# Minibinder design against a sea anemone adenylyl cyclase-associated protein

The target is adenylyl cyclase-associated protein 1-like isoform X1 from Actiniaria, possibly a single domain of it.

Target sequence: MASASVQGYDEVLKGQFAVYKKISEQIGGDVKEQSDLVKQALDAERAFLVTAAGRAKPSQDELTKMLEETSKKMNAVEEFRNKNRGSKQFNHLSSVSEGIGALGWVVAPMKPDAFVKEKINAAEFYTNRVLKDFKDQDAKHADWVKAFLGALKELEAYTKKHHSAALTWGK

Starting binder: MTEFEKFMEKAKKFNPDGDEMVKEYFSEEEMKEIFEEAKEEVKKEGIEDKEEKLELYYIFAVKRLFKKAINRQ

Predicted structure:
């Protein structure tokens, strides 16, 4: 049985993140490939949150080791964007690269929901460019933007509900 | 107002205690260094619009600020 905080995170994964992933697969190409890396980052953070829900706050050195996989998967999302600067989907990739930084809320030097909100603002710089670039095309790009930003807003709400001052450890 | 001064005003808004977060982790010299490093990275984005560049300077500087702050905890 997962803790309430892990169950709340699972609701975030099943919500707009799932819609984002589905539309990314429909768009295809680099957007689809990056979305697979995003899923890996989300899953790595879930594993961390399961561990955090069952123990006391560790030392800083131990915390760094606990987040090693999450950090690697987040970096992979950014590196994929950096390797594809010529992509017609570069603004999609860039918005996701900025937005995936929201997973850093677990170690943020500020309230978790404020940290996530800052990452939403950063992602919006690039999603606004997606909307401009694709305004006369299939609606799936606008739907994609709505889903991705919506997913981050669901994560913001989750952190405010379950981790309002900082990451809540189990003990 | 200079680009750095605009950055510093935005940095103070990160949270209710934004000024204290900046003071706790960074000197003004370090903040200027962070900002200049961010400007160098923004060059890779190929953005020519002045207002968009300023927004990206802020975004990239905040990202660098957070990484450095996390490493100092």
């Amino acid at each position: 049985m997962a803790s309430a905080s892990v169950q709340g995170y699972d609701e975030v994964l099943k919500g707009q993140f799932a819609v984002y992933k589905k539309i990314s697969e429909q768009i295809g190409g680099d957007v689809k490939e990056q979305s697979d890396l995003v899923k890996q980052a989300l899953d790595a953070e879930r594993a961390f949150l399961v561990t955090a829900a069952g123990r006391a706050k560790p030392s800083q050195d131990e915390l760094t080791k606990m987040l090693e996989e999450t950090s690697k998967k987040m970096n992979a999302v950014e590196e994929f964007r950096n390797k594809n600067r010529g992509s017609k989907q570069f603004n999609h990739l860039s918005s996701v690269s900025e937005g995936i930084g929201a997973l850093g809320w677990v170690v943020a030097p500020m309230k978790p929901d404020a940290f996530v909100k800052e990452k939403i603002n950063a992602a919006e710089f690039y999603t606004n460019r997606v909307l401009k670039d694709f305004k006369d095309q299939d609606a799936k790009h606008a739907d994609w933007v709505k889903a991705f930003l919506g997913a981050l807003k669901e994560l913001e709400a989750y952190t405010k509900k379950h981790h309002s001052a900082a990451l809540t450890w189990g003990k | 107002m200079t680009e750095f001064e605009k950055f510093m005003e935005k940095a103070k808004k990160f949270n209710p205690d934004g000024d204290e977060m900046v003071k706790e982790y960074f000197s003004e010299e370090e903040m200027k260094e962070i900002f200049e490093e961010a400007k160098e990275e923004v060059k890779k984005e190929g953005i020519e619009d002045k207002e968009e560049k300023l927004e990206l300077y802020y975004i990239f500087a905040v990202k660098r600020l957070f990484k450095k702050a996390i490493n100092r905890q």

All structures and effects on binding described here are computed predictions, not laboratory measurements.

## The binder's C-terminus and second helix

Step 1, Ile70→Trp + Gln73→Asn, is predicted to bind more weakly than the starting design, the initial baseline. Trp70 keeps isoleucine's contact with target Val107 and reaches Leu67. The shorter Asn73 meets target Gln60 but loses glutamine's hydrogen bond to the Val107 backbone. Binder Phe66 and Ala69 also lose contacts, suggesting a poorer fit at this end.

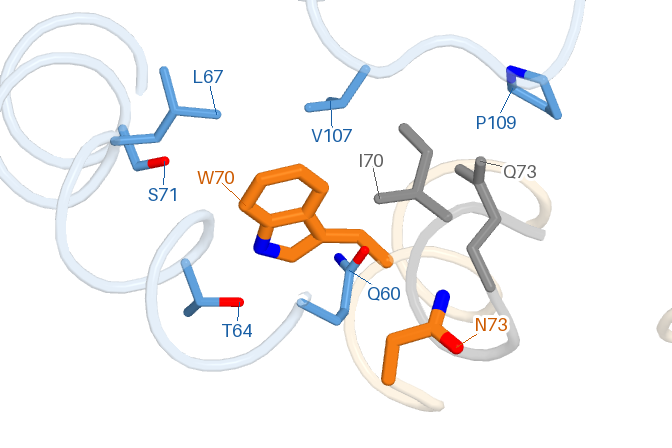
Ile70→Trp + Gln73→Asn near target Gln60, Leu67 and Val107, with old side chains gray, new ones orange and target residues blue. Here and below, any dashes link polar atoms that lie close in one sampled model; the text goes by what most predictions agree on, which may be fewer bonds.

In step 2, Glu52→Met + Ile70→Leu leaves predicted affinity about the same. Both sit in the binder's fourth helix. Met52 still touches target Phe125 but cannot keep glutamate's salt bridge to Arg129, while Leu70 extends its contact from Val107 to Ala108 and Pro109. Gains and losses may cancel, and the baseline stays.

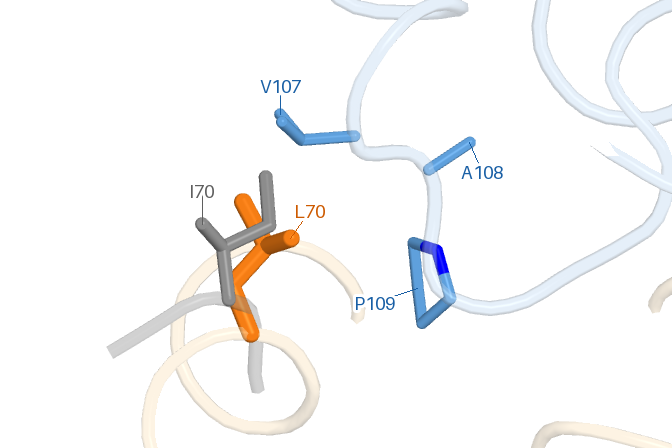
Ile70→Leu beside target Val107, Ala108 and Pro109.

Step 3, Asp17→Tyr, scores level with the baseline and is not kept. The aspartate, in the second helix, has no stable partner, whereas tyrosine lies against target Lys111 and Ala114. Added contact alone brings no predicted benefit here.

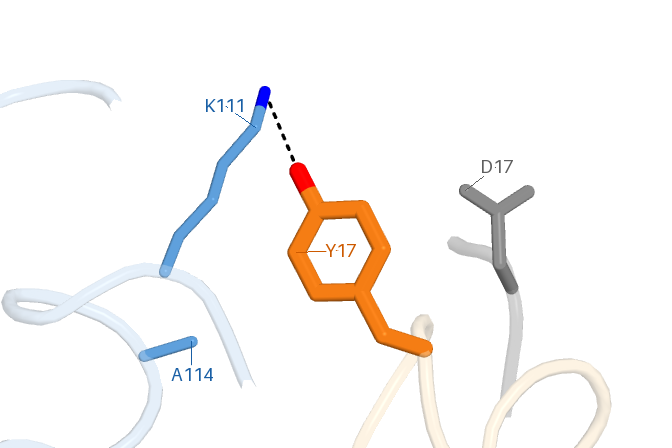
Asp17→Tyr beside target Lys111 and Ala114.

Thr2→Ser + Met21→Ile, step 4, is computed to be neutral and is also set aside. Neither residue at position 2 engages the target steadily. Met21 rests against target Pro109, while the shorter isoleucine only grazes Pro109 and Met110, so that contact seems to matter little.

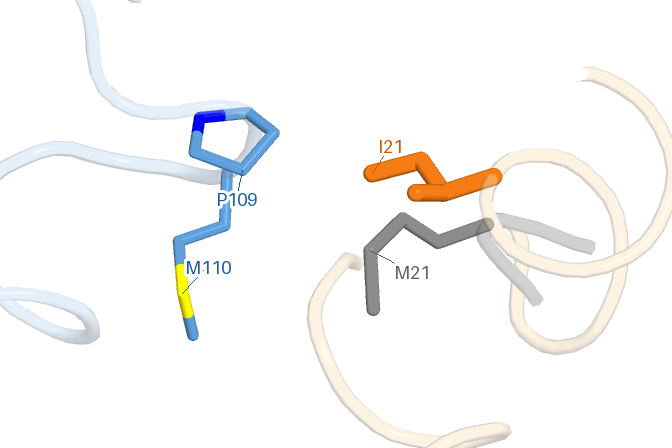
Met21→Ile beside target Pro109 and Met110.

## The faces around target Glu118 and Phe125

With Lys44→Glu + Phe66→Lys in step 5, predicted affinity decreases sharply. Glu44, in the third helix, replaces a backbone hydrogen bond to target Arg85 with a salt bridge. Phe66 lies against target Met110, Phe115 and Glu118; lysine pairs with Glu118 but loses Met110. The new charge pairs probably cannot make up for an aromatic ring on a largely nonpolar patch, though neither mutation is tested alone.

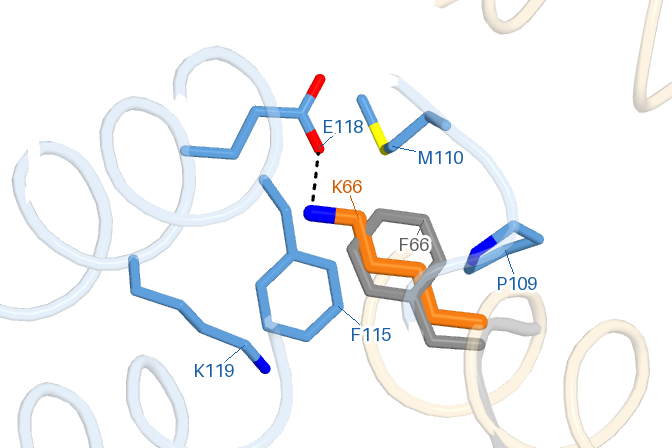
Phe66→Lys among target Pro109, Met110, Phe115, Glu118 and Lys119.

Step 6, Glu55→Gly + Leu56→Phe, scores far below the baseline. Both original residues, in the fourth helix, lean on target Phe125, and Leu56 also meets Tyr126. Glycine gives up most of its contact and tends to destabilize helices. Phe56 adds Arg129, but binder Glu45 loses its hydrogen bond to Tyr126 and binder Glu52 leaves Phe125.

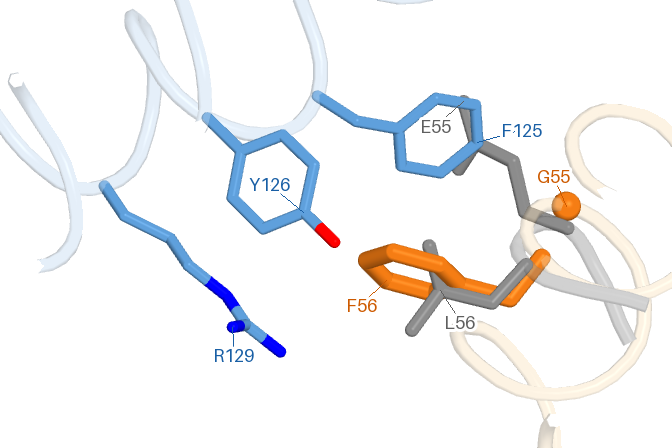
Glu55→Gly + Leu56→Phe facing target Phe125, Tyr126 and Arg129.

Step 7, Phe14→Trp + Glu24→Lys, is predicted to bind more tightly and becomes the baseline. Trp14, in the first helix, contacts target Glu118 as phenylalanine does, and position 24 has no steady partner before or after. Binder Met21 gains target Met110, and binder Gln73 gains Pro109. The larger ring or the charge reversal may settle the pose, but the contacts do not say which.

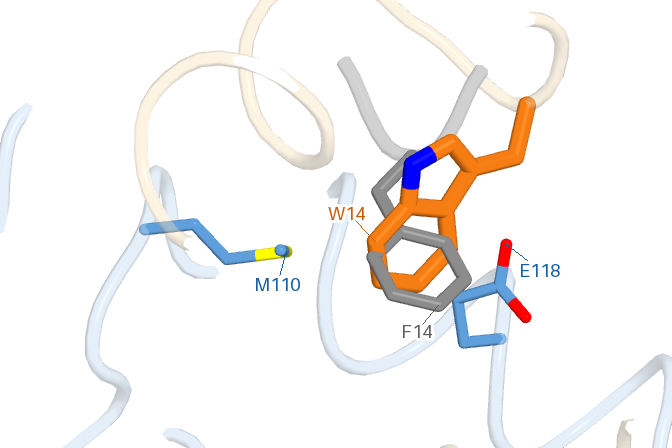
Phe14→Trp near target Met110 and Glu118, with the old binder overlaid on the new pose.

Glu55→Ile + Leu56→Phe, step 8, underperforms badly in silico. Ile55 maintains the contact with target Phe125, while Phe56 touches Phe125 but loses Tyr126. Keeping a side chain at position 55 does not rescue the phenylalanine variant.

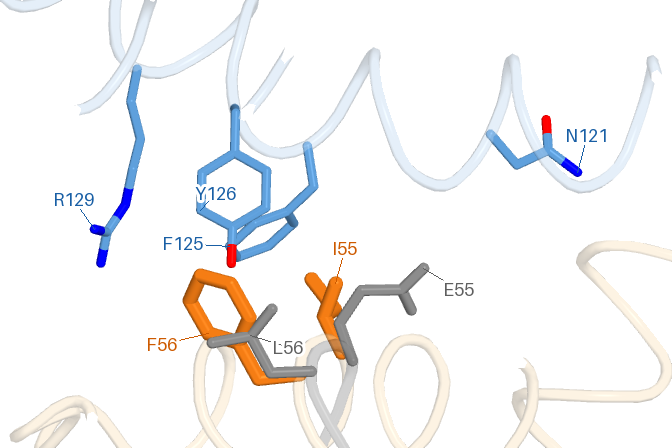
Glu55→Ile + Leu56→Phe near target Asn121, Phe125, Tyr126 and Arg129.

In step 9, Leu56→Phe alone is computed to be highly unfavorable. The ring touches target Tyr126 and Arg129 but leaves Phe125. Binder Lys44 and Glu45 lose their hydrogen bonds to Arg85 and Tyr126, and binder Glu52 loses Phe125. Phenylalanine apparently fits leucine's space poorly, which could by itself account for steps 6 and 8.

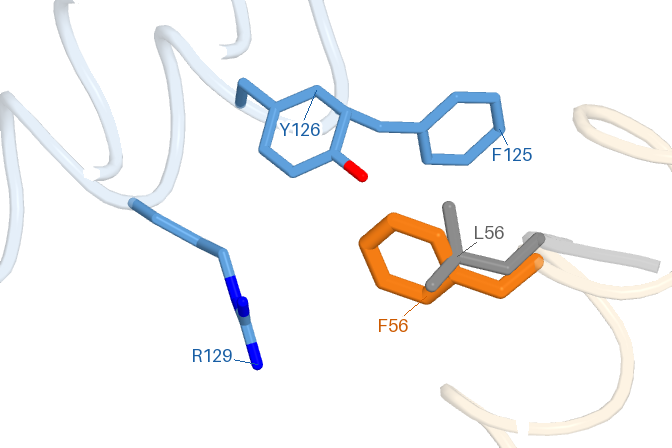
Leu56→Phe facing target Phe125, Tyr126 and Arg129.

Predicted affinity decreases steeply in step 10, Glu55→Leu + Gln73→Leu. Leu55 still meets target Phe125. Leu73 only brushes the surface around Val107 and Pro109, and it has no amide to hydrogen-bond to the Val107 backbone. That missing bond is a plausible cause, but the loss of charge at position 55 may contribute.

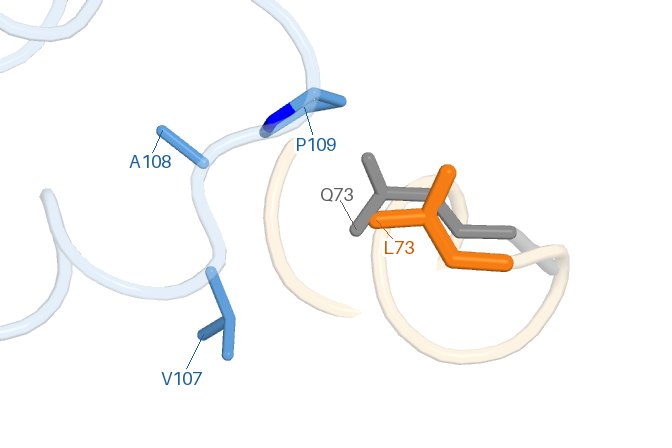
Gln73→Leu beside target Val107, Ala108 and Pro109.

Step 11, Glu45→Lys + Leu56→Tyr, scores far below the baseline. No reliable binding pose emerges, so the new contacts are unknown. Glu45 forms salt bridges with target Arg81 and Arg85 and a hydrogen bond with Tyr126. Lysine would likely be repelled by those arginines, and tyrosine brings another large ring to position 56.

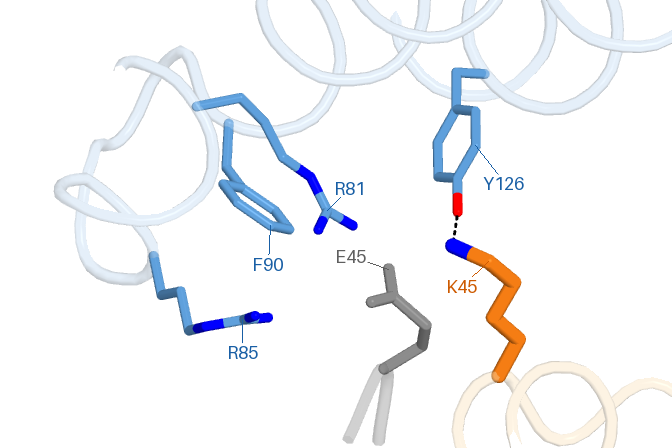
Glu45→Lys with target Arg81, Arg85, Phe90 and Tyr126.

## Around target Met110 and Phe115

Asn15→Ile, step 12, is computed to be unfavorable. This loop asparagine only skims target Ala114 and Glu118. Isoleucine reaches Met110, but binder Met21 loses that same residue and binder Phe66 loses Lys119. The branched side chain may displace its neighbors more than it adds to the interface.

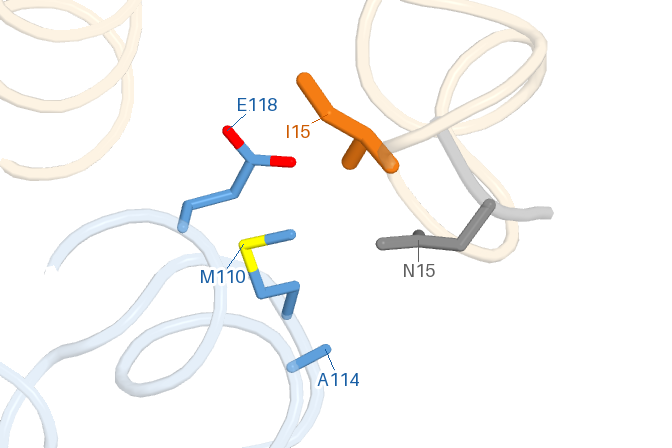
Asn15→Ile near target Met110, Ala114 and Glu118.

Step 13, Leu56→Phe + Phe66→Glu, is predicted to bind much more weakly. Glu66 keeps target Phe115 and forms a salt bridge with Lys119, but gives up Met110 and Glu118. Phe56 retains leucine's partners, yet the hydrogen bonds from binder Lys44 and Glu45 to Arg85 and Tyr126 disappear again. Since Leu56→Phe is costly alone, the share due to Glu66 is unclear.

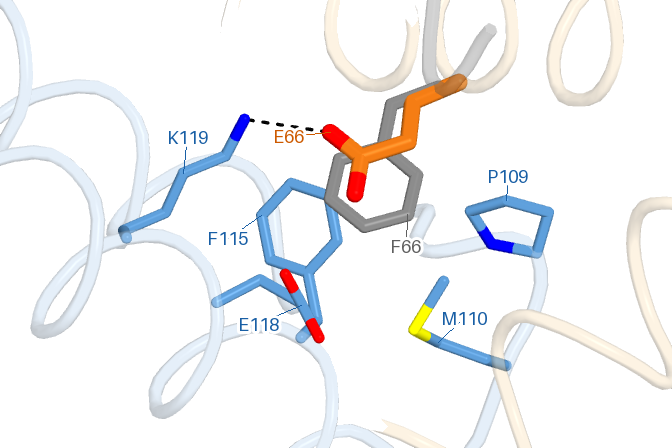
Phe66→Glu among target Pro109, Met110, Phe115, Glu118 and Lys119.

With Gly18→Thr in step 14, predicted affinity increases, and the mutation joins the baseline. Glycine, in the second helix, scarcely reaches target Met110, whereas threonine hydrogen-bonds to Glu118. Binder Trp14 gains contact and a backbone hydrogen bond with target Lys117, and binder Glu55 bonds to Asn121, although Met21 loses Met110. A small hydroxyl side chain suits the nearby carboxylate and may anchor this region.

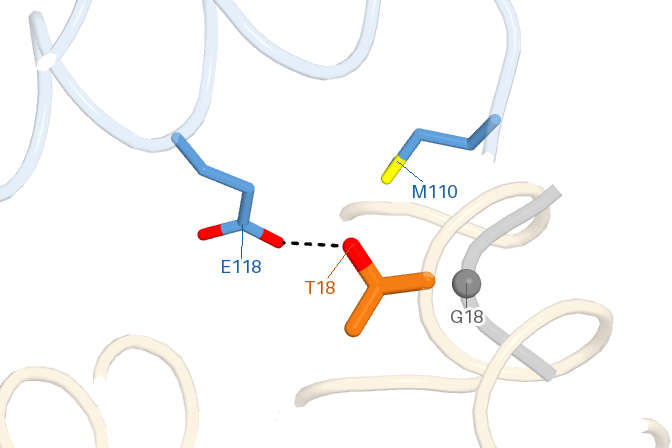
Gly18→Thr near target Met110 and Glu118.

## Target Tyr126 and the Val107–Pro109 edge

Step 15, Lys44→Arg + Leu56→Val, underperforms the baseline by a wide margin in silico. Lys44 now makes only glancing contact with target Arg85, and arginine finds no stable partner. Valine keeps Phe125 but loses Tyr126, probably because it is too short. Farther away, binder Trp14 loses Lys117 and Asn121.

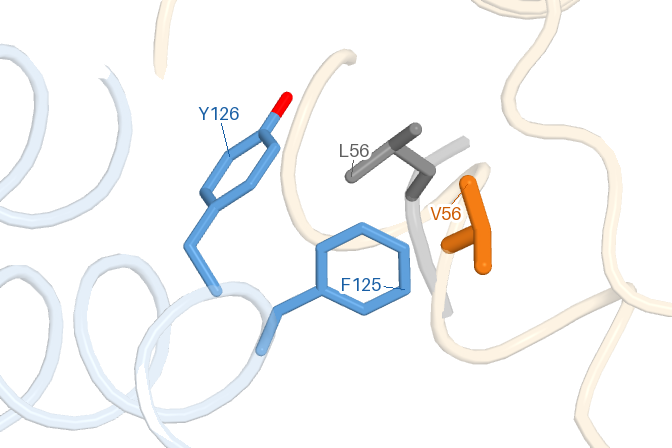
Leu56→Val facing target Phe125 and Tyr126.

Leu56→Met + Gln73→Met, step 16, scores below the baseline. Met56 preserves both aromatic contacts, but binder Glu45 loses its hydrogen bond to Tyr126. Met73 lies against target Ala108 and Pro109 without glutamine's bond to the Val107 backbone, and binder Ile70 loses Val107. Nonpolar contact seems not to compensate for these bonds.

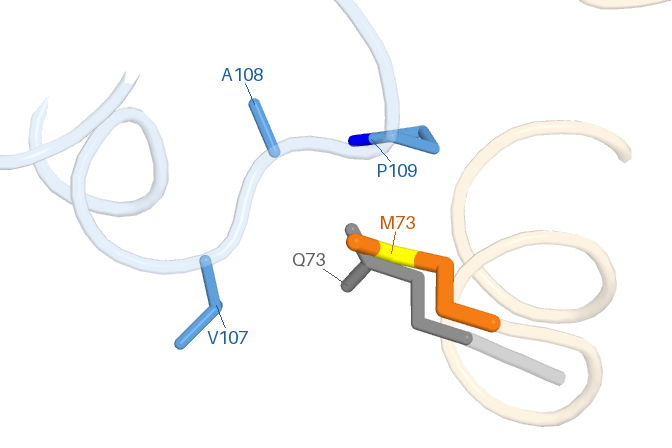
Gln73→Met beside target Val107, Ala108 and Pro109.

## The final interface

The best design is the baseline from step 14, carrying Phe14→Trp + Gly18→Thr + Glu24→Lys. It scores far above the starting binder, and its interface is predicted with confidence.

Final binder: MTEFEKFMEKAKKWNPDTDEMVKKYFSEEEMKEIFEEAKEEVKKEGIEDKEEKLELYYIFAVKRLFKKAINRQ

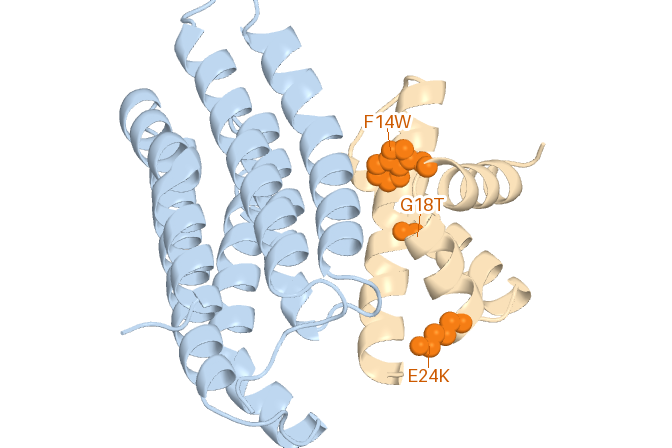
The final complex, with the target pale blue, the binder pale orange and side chains that differ from the start as orange spheres.

The predictions favor a close aliphatic fit against target Phe125 and Tyr126, supplied by binder Leu56, with Ile59 alongside on Ala122 and Phe125. Every variant replacing Leu56 scores lower, though only phenylalanine is tested alone. They also favor aromatic Phe66 over the Met110 and Phe115 patch, and a medium-sized aliphatic residue at position 70 beside Val107 and Pro109.

Polar partners complete the modelled interface. Target Glu118 accepts hydrogen bonds from binder Asn15, Thr18 and Tyr58, with Trp14 lying alongside. Binder Glu45 pairs with Arg81 and Arg85, Glu55 bonds to Asn121, Lys63 pairs with Glu98, and Gln73 reaches the Val107 backbone.

The predictions argue against phenylalanine at position 56 and isoleucine at 15. Less certainly, because the evidence comes from paired mutations, they also disfavor a charge at 66, a positive residue at 45, and replacing Glu55 or Gln73.